# Fitting a helical minibinder to an ArsR family regulator

How can a small protein cover an oily surface that has charged and polar groups scattered around it? That was the problem posed by this site on an ArsR family transcriptional regulator, where aromatic and aliphatic side chains lay among arginines, glutamates and glutamine. The structures and binding effects described here were computed, and only experiments could confirm them.

Target sequence: MRNQEAAGDPFEALGDPNRREILRLLSGGDKPVREIADAMTISRPAVSRHLRVLKDAGMVTEQARGTRRIYHLQERGMYAVQAYLERIWGEAAVRFRLLAENLPEASDQEAER

Starting binder: SLEEKFDEVLEEAEKQGNKPDAILLFLFVLYLEGKIDEEELKRLHERAMEFIEKKEKEEEEEQ

Folding the sequences together gives this model.
Amino acid sequence: MRNQEAAGDPFEALGDPNRREILRLLSGGDKPVREIADAMTISRPAVSRHLRVLKDAGMVTEQARGTRRIYHLQERGMYAVQAYLERIWGEAAVRFRLLAENLPEASDQEAER
Amino acid sequence: SLEEKFDEVLEEAEKQGNKPDAILLFLFVLYLEGKIDEEELKRLHERAMEFIEKKEKEEEEEQ
């Protein structure tokens, strides 16, 4: 089992519901801290601390755009979680992922022709 | 269907004694990658929770 104790652990990072909500917000588009915080019930400093944990775990990255920092989802931490779970659950998990990837848009409209 | 293939994941996770949160993380990561949409995430999440609740109830009844 691979362990990233020197860097942030993506499993640990995903264990907090506030951090999952931040990731959900970012799945809808890249956002600055203020926009993330406006959509949440926790303080802006708390959001910033969560973003730091997520960044260390490879789940988000930031890019400077003028005077703002824009946060983006980053696939490295997500891939690590996916790869680990596929390793322990084997072909069942791999087949499920491949089915999801090969259905365009993951939309049920196309799958139900 | 996605549900049928997901049931195979649920059975494997139960066989290995994995905790419910691992199943939910698997789904959530696929959602974040855009592999399943929000409606699929909700449906599969509910399916997983029902599966887990059923297994917990079966274990309690065996005592």
């Amino acid at each position: 089992m691979r362990n990233q104790e020197a860097a942030g652990d993506p499993f640990e990072a995903l264990g907090d519901p506030n951090r999952r909500e931040i990731l959900r917000l970012l799945s809808g588009g890249d956002k600055p801290v203020r926009e993330i915080a406006d959509a949440m019930t926790i303080s802006r400093p708390a959001v910033s601390r969560h973003l730091r944990v997520l960044k260390d775990a490879g789940m988000v990255t930031e890019q400077a755009r003028g005077t703002r920092r824009i946060y983006h989802l980053q696939e490295r931490g997500m891939y690590a979680v996916q790869a680990y779970l596929e390793r322990i659950w084997g072909e069942a998990a791999v087949r499920f992922r491949l089915l999801a990837e090969n259905l365009p848009e993951a939309s049920d409209q196309e799958a139900e022709r | 269907s996605l549900e049928e293939k997901f049931d195979e994941v649920l059975e494997e996770a139960e066989k290995q004694g994995n905790k419910p949160d691992a199943i939910l993380l698997f789904l959530f990561v696929l959602y974040l990658e855009g592999k399943i949409d929000e409606e699929e995430l909700k449906r599969l999440h509910e399916r997983a929770m029902e599966f887990i609740e059923k297994k917990e109830k079966e274990e309690e009844e065996e005592q």

The 63-residue binder had three helices and met the target mainly through the first two. Each design made substitutions in the baseline, the best binder up to that point, and was compared with it.

## 1. L2->I

In the binder's first helix, L2 rested against the target's F96, L99 and A100. Changing it to isoleucine was predicted to weaken binding greatly, and the starting binder remained the baseline. No reliable complex emerged. Isoleucine branches closer to the backbone, which may have spoiled the fit, but there were no contacts to test that idea.

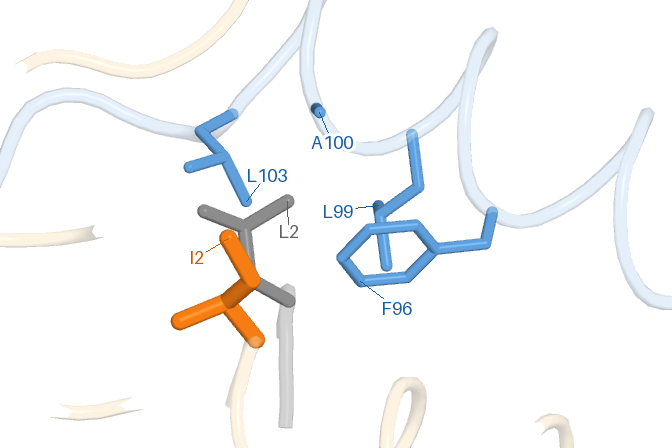
L2->I near target F96, L99, A100 and L103, with the old side chain gray, the new one orange and target residues blue. These views use one predicted model apiece and draw its polar contacts as dashes; the discussion ignores those that don't recur across predictions.

## 2. E12->A and L25->Y

Binder E12, in the first helix, touched target W89, while L25, in the second, touched target L14. The pair brought a large predicted gain and was carried forward.

A12 still met W89, and Y25 spread across the target's F11, L14 and G15. Removing a charge beside tryptophan could have helped, as could the broader ring, but their contributions were not separated.

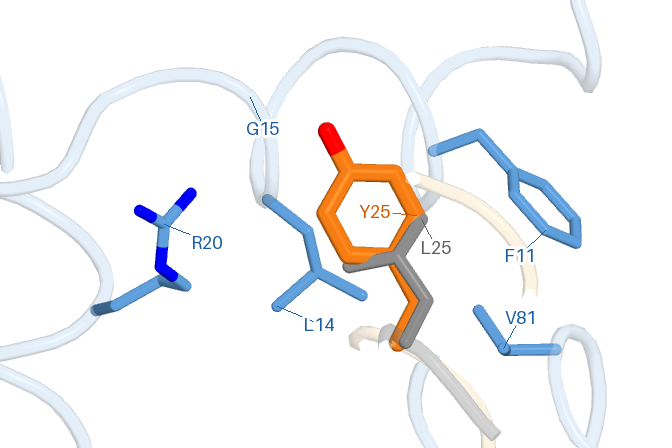
L25->Y with target F11, L14, G15, R20 and V81.

## 3. K19->R and Y25->Q

The binder's loop residue K19 had no lasting contact, whereas Y25 covered target F11, L14 and G15. This design was predicted to bind more weakly and was dropped.

R19 stayed clear of the target too. Q25 kept L14 and hydrogen-bonded to the F11 backbone. A polar amide may have suited this oily patch poorly, although the arginine could also have mattered.

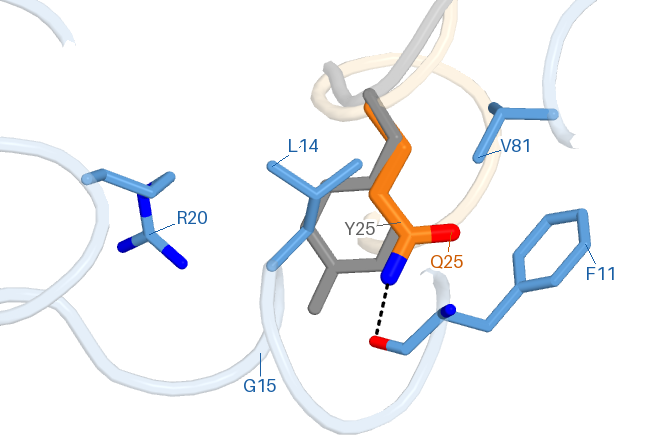
Y25->Q with target F11, L14, G15, R20 and V81.

## 4. E33->M

Late in the binder's second helix, E33 only grazed target M78 and Q82. Methionine was expected to enhance affinity, and it joined the baseline.

M33 settled against the target's E75, M78, Y79 and Q82. A flexible, uncharged chain probably covered M78 and Y79 better, while removing a negative charge near E75.

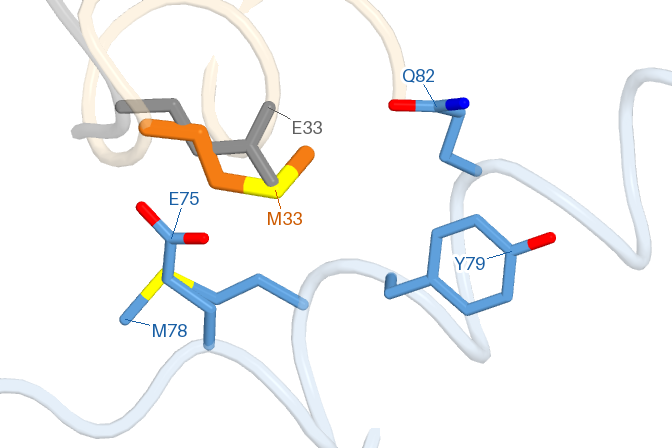
E33->M with target E75, M78, Y79 and Q82.

## 5. N18->S

From the loop between the binder's first two helices, N18 touched target W89 and hydrogen-bonded to it. Predicted binding was improved with serine, which was kept. S18 made the same interactions, so the contacts did not explain the gain.

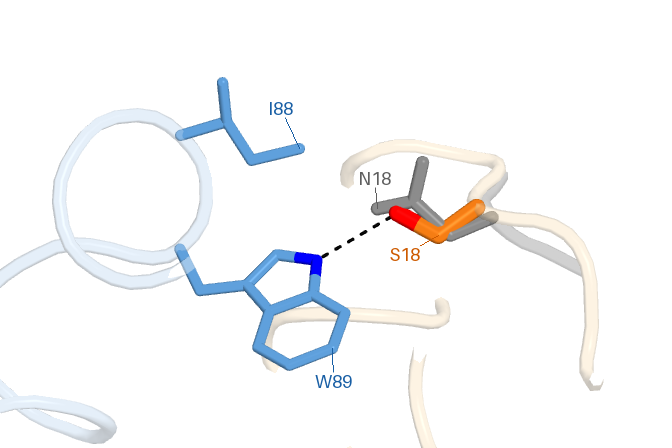
N18->S with target I88 and W89.

## 6. F28->E and V29->T

In the binder's second helix, F28 lay against target L14, R20 and L23, and V29 against target M78 and V81. The combination was expected to reduce affinity and was set aside.

E28 formed a salt bridge with target R24 but gave up the ring's contacts. T29 retained valine's partners and added a hydrogen bond to target Q82. The new polar interactions apparently failed to repay the lost nonpolar packing.

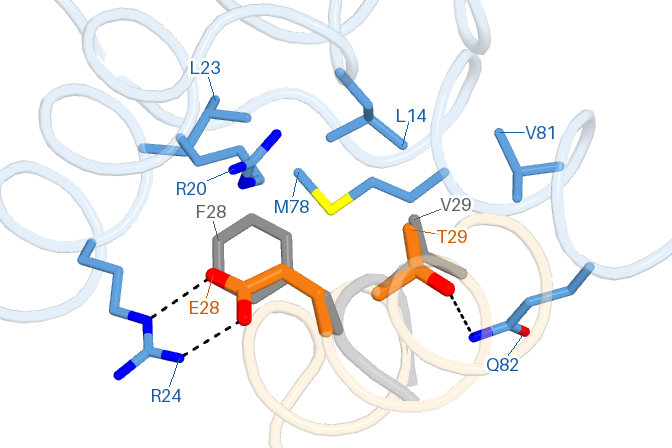
V29->T and F28->E with target L14, R20, L23, R24, M78, V81 and Q82.

## 7. F28->E and L30->F

Binder F28 covered target L14, R20 and L23, while L30, on the same helix, met target Q82, F96 and R97. The result was a large predicted loss, leaving the baseline as it was.

The complex could not be modelled with confidence. Glutamate at 28 had now appeared in two weaker designs, making it the likelier cause, though it was never tested alone.

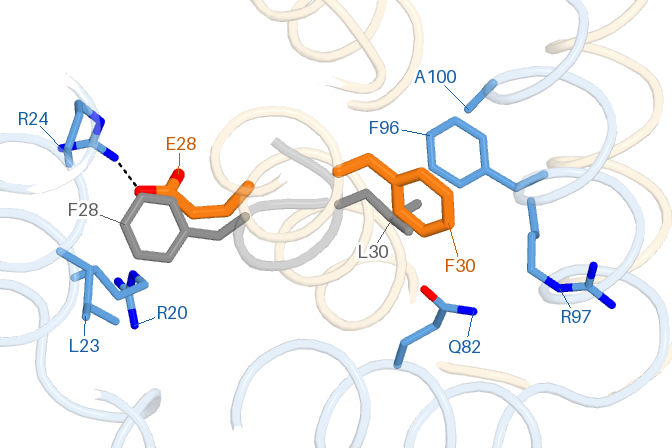
L30->F and F28->E with target R20, L23, R24, Q82, F96, R97 and A100.

## 8. A22->D

Near the start of the binder's second helix, A22 touched target W89. Predicted binding was essentially unchanged with aspartate, and alanine stayed for now.

D22 contacted target L85 as well as W89. The extra contact may have offset the cost of placing a charge beside nonpolar groups.

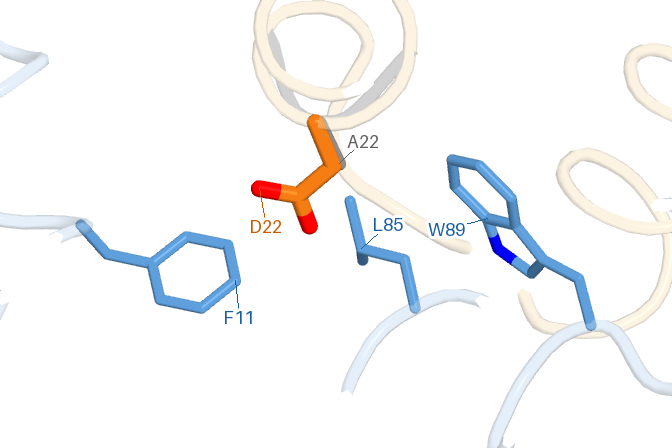
A22->D with target F11, L85 and W89.

## 9. L30->N

Binder L30 sat against the target's Q82, F96 and R97. Asparagine was predicted to weaken binding sharply and was not kept.

N30 reached only F96, and nearby binder residues F26 and L27 also lost contacts. Asparagine is close to leucine in shape but polar and less comfortable in helices, so this position probably needed a hydrophobic side chain.

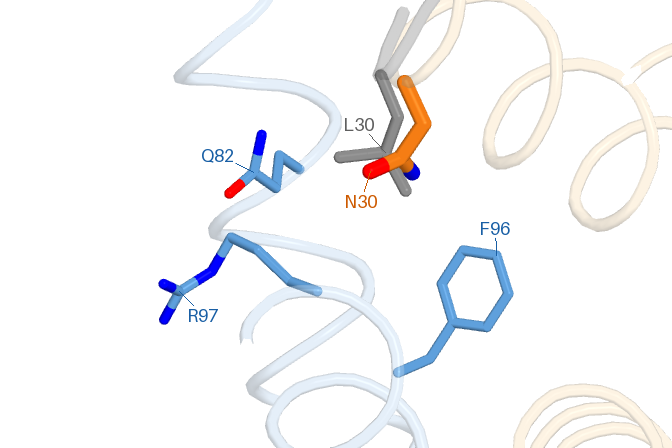
L30->N with target Q82, F96 and R97.

## 10. L2->W

In the current baseline, binder L2 touched target F96, L99, A100 and L103. With tryptophan, the design was predicted to bind far more weakly, so leucine stayed.

No dependable binding arrangement was found. The double ring may have been too bulky, but size alone could not explain the earlier loss with isoleucine, suggesting that shape mattered too.

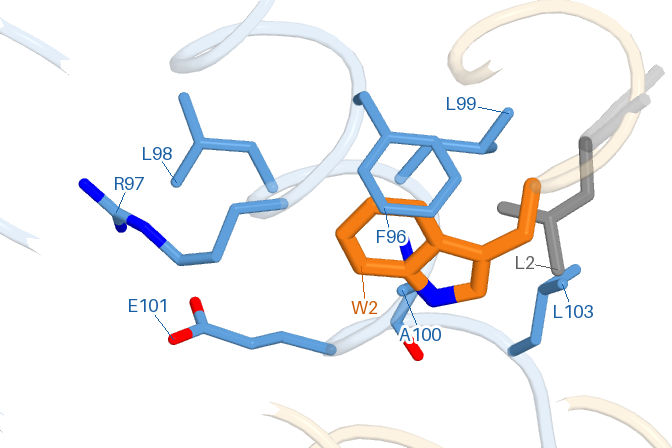
L2->W, overlaid on the baseline complex, with target F96, R97, L99, A100 and L103.

## 11. A22->D, L24->Y, V29->T and L30->F

All four positions lay in the binder's second helix. A22 touched target W89, L24 had no persistent partner, V29 met target M78 and V81, and L30 met target Q82, F96 and R97. Together the substitutions were predicted to strengthen binding, and all entered the baseline.

D22 contacted target L85, and Y24 brushed target R20. T29 hydrogen-bonded to Q82, while F30 kept leucine's partners and reached target A100. Fuller packing and the hydrogen bond plausibly helped, but no single substitution could be credited. The tolerance of T29 and F30 here pointed further toward E28 as the problem in designs 6 and 7.

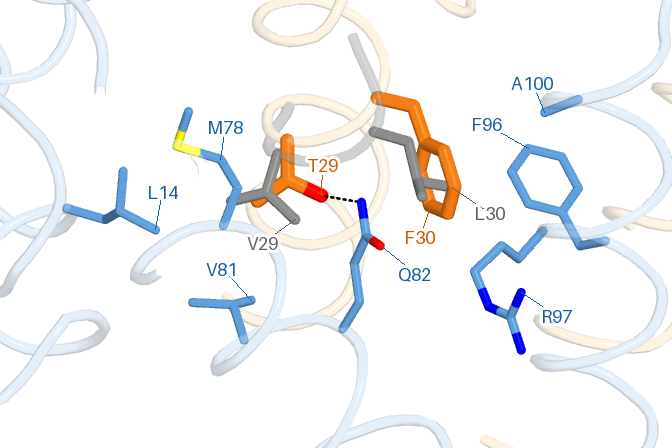
V29->T and L30->F with target L14, M78, V81, Q82, F96, R97 and A100.

## 12. M33->E

Binder M33 lay across target E75, M78 and Y79. Restoring the original glutamate was expected to reduce affinity greatly, and methionine was retained.

This variant had no confidently placed complex, although earlier binders with E33 did. The loss agreed with design 4, suggesting that an acid suited this largely nonpolar patch beside E75 poorly.

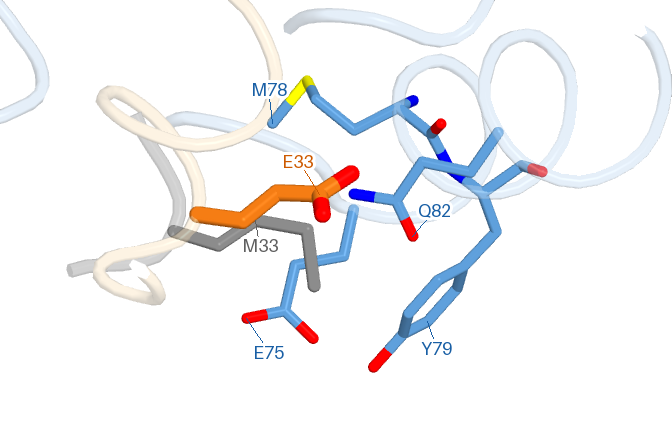
M33->E, overlaid on the baseline complex, with target E75, M78, Y79 and Q82.

## 13. E3->A, E4->I, A13->V and I36->F

In the binder's first helix, E3 and E4 made no regular contact, and A13 touched target W89. Its loop residue I36 just reached target A100. Predicted binding was reduced, and none of the four was kept.

A3 and I4 remained off the interface, and V13 still met W89. F36 reached target F96, but binder K5 and L44 lost their contacts with that ring. F36 may have displaced them, or the branched valine and isoleucine may have strained the helix.

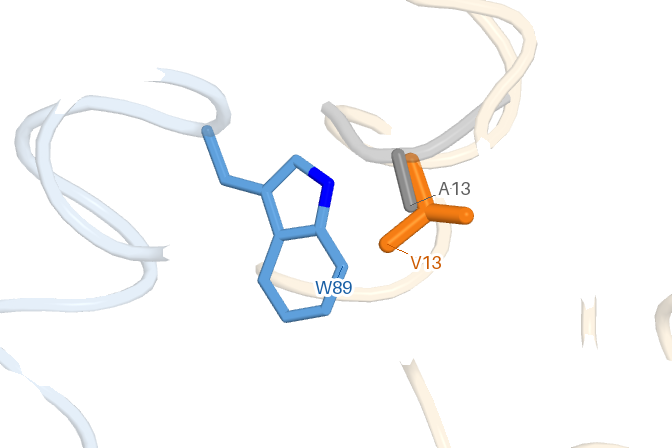
A13->V with target W89.

## 14. L32->Y

Toward the end of the binder's second helix, L32 nestled against target L23 and M78. Tyrosine produced a large predicted loss and was discarded.

Y32 kept M78, touched target L73 and hydrogen-bonded to the backbone of target M59, but left L23. The longer side chain seemed to overshoot a space that leucine filled well.

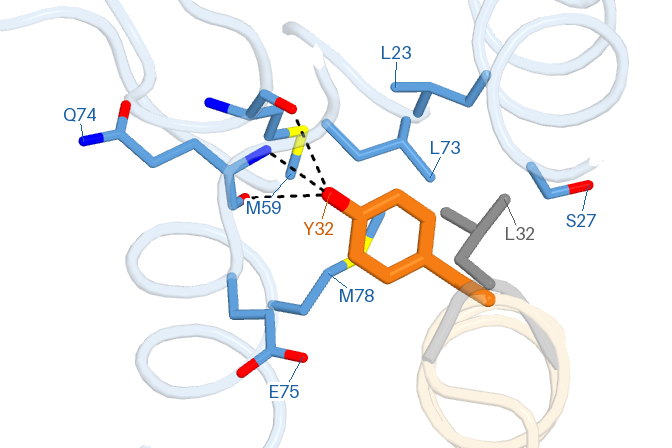
L32->Y with target L23, S27, M59, L73, E75 and M78.

## 15. L2->F and F26->M

Binder L2 touched target F96, L99 and A100, while F26, midway along the second helix, spanned target Q82, L85, W89, A93 and F96. The variant was predicted to bind more weakly, so the baseline stood.

F2 kept leucine's partners and added target L103, showing that a larger residue could dock there. M26 lost Q82 and A93. Reduced coverage at this central position was a plausible cause, though F2 may have shared responsibility.

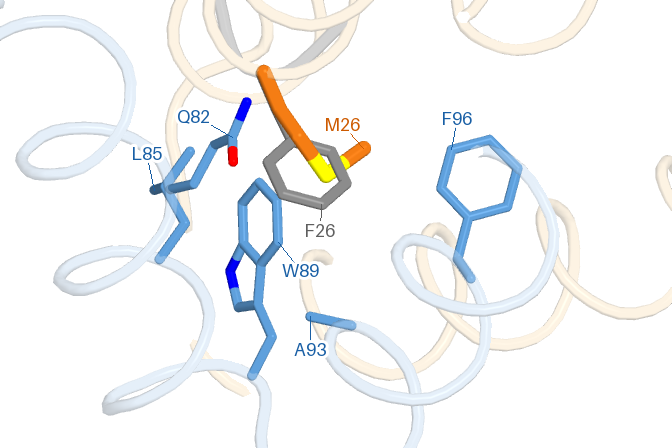
F26->M with target Q82, L85, W89, A93 and F96.

## 16. E8->K and Y25->L

E8, in the binder's first helix, formed a salt bridge with target R95, and Y25 by now had only target L14 as a steady partner. The pair was expected to leave affinity about the same and was not adopted.

K8 lost the salt bridge and skimmed target A92, while L25 still met L14. Unless the effects cancelled, neither the bridge nor the tyrosine ring was essential in this baseline.

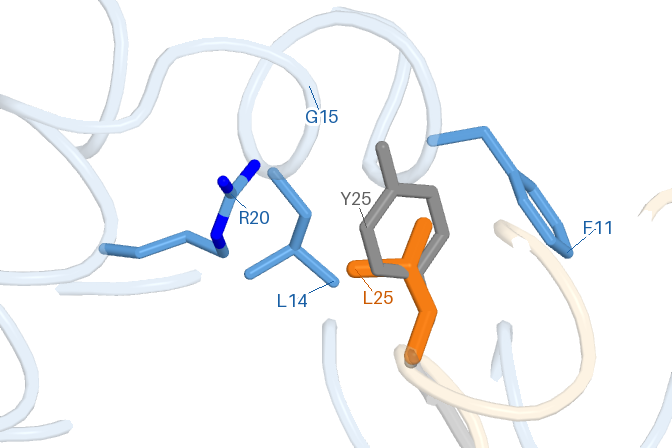
Y25->L with target F11, L14, G15 and R20.

## 17. I23->L and E60->G

Binder I23, in the second helix, touched target W89, while E60, near the end of the third, had no stable contact. There was no clear predicted gain or loss, and the baseline was retained.

The new leucine also met W89, and G60 stayed off the interface. Either aliphatic shape apparently served beside the tryptophan.

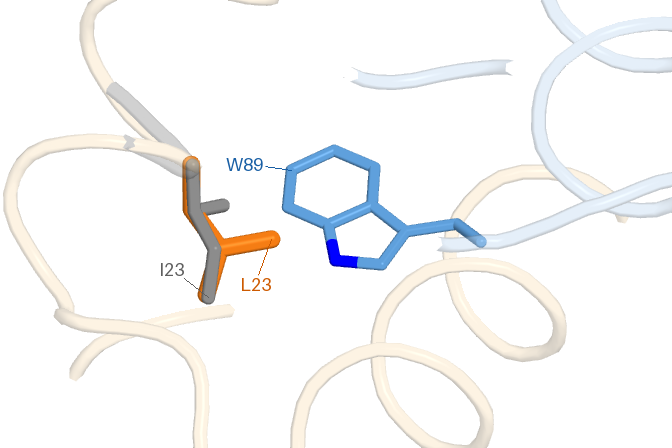
I23->L with target W89.

## The best design and what this target wants

Design 11 was the best overall, with a confidently modelled interface and much tighter predicted binding than the start. It carried E12->A, N18->S, A22->D, L24->Y, L25->Y, V29->T, L30->F and E33->M.

Final binder: SLEEKFDEVLEAAEKQGSKPDDIYYFLFTFYLMGKIDEEELKRLHERAMEFIEKKEKEEEEEQ

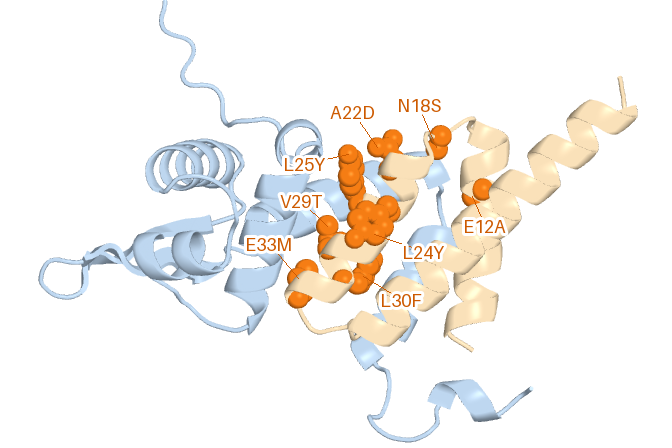
The final complex, with the target pale blue, the binder pale orange and side chains that differ from the start as orange spheres.

The predictions favored broad nonpolar coverage of target W89 and F96, with binder F26 spanning both. Around F96, they favored leucine at binder position 2 and leucine or phenylalanine at 30. Around W89, the best binder used small residues at 12, 13 and 18, including a hydrogen-bonding serine, and an aliphatic one at 23.

Along target L14, L23 and M78, the preferred binder residues were tyrosine or leucine at 25, phenylalanine at 28, leucine at 32 and methionine at 33. Threonine at 29 could hydrogen-bond to target Q82 while preserving valine's packing.

The predictions argued against isoleucine or tryptophan at binder position 2, asparagine at 30, tyrosine at 32 and glutamate at 33 or, less directly, at 28. New hydrogen bonds and salt bridges were generally a poor trade when they came at the expense of well-fitted nonpolar contacts.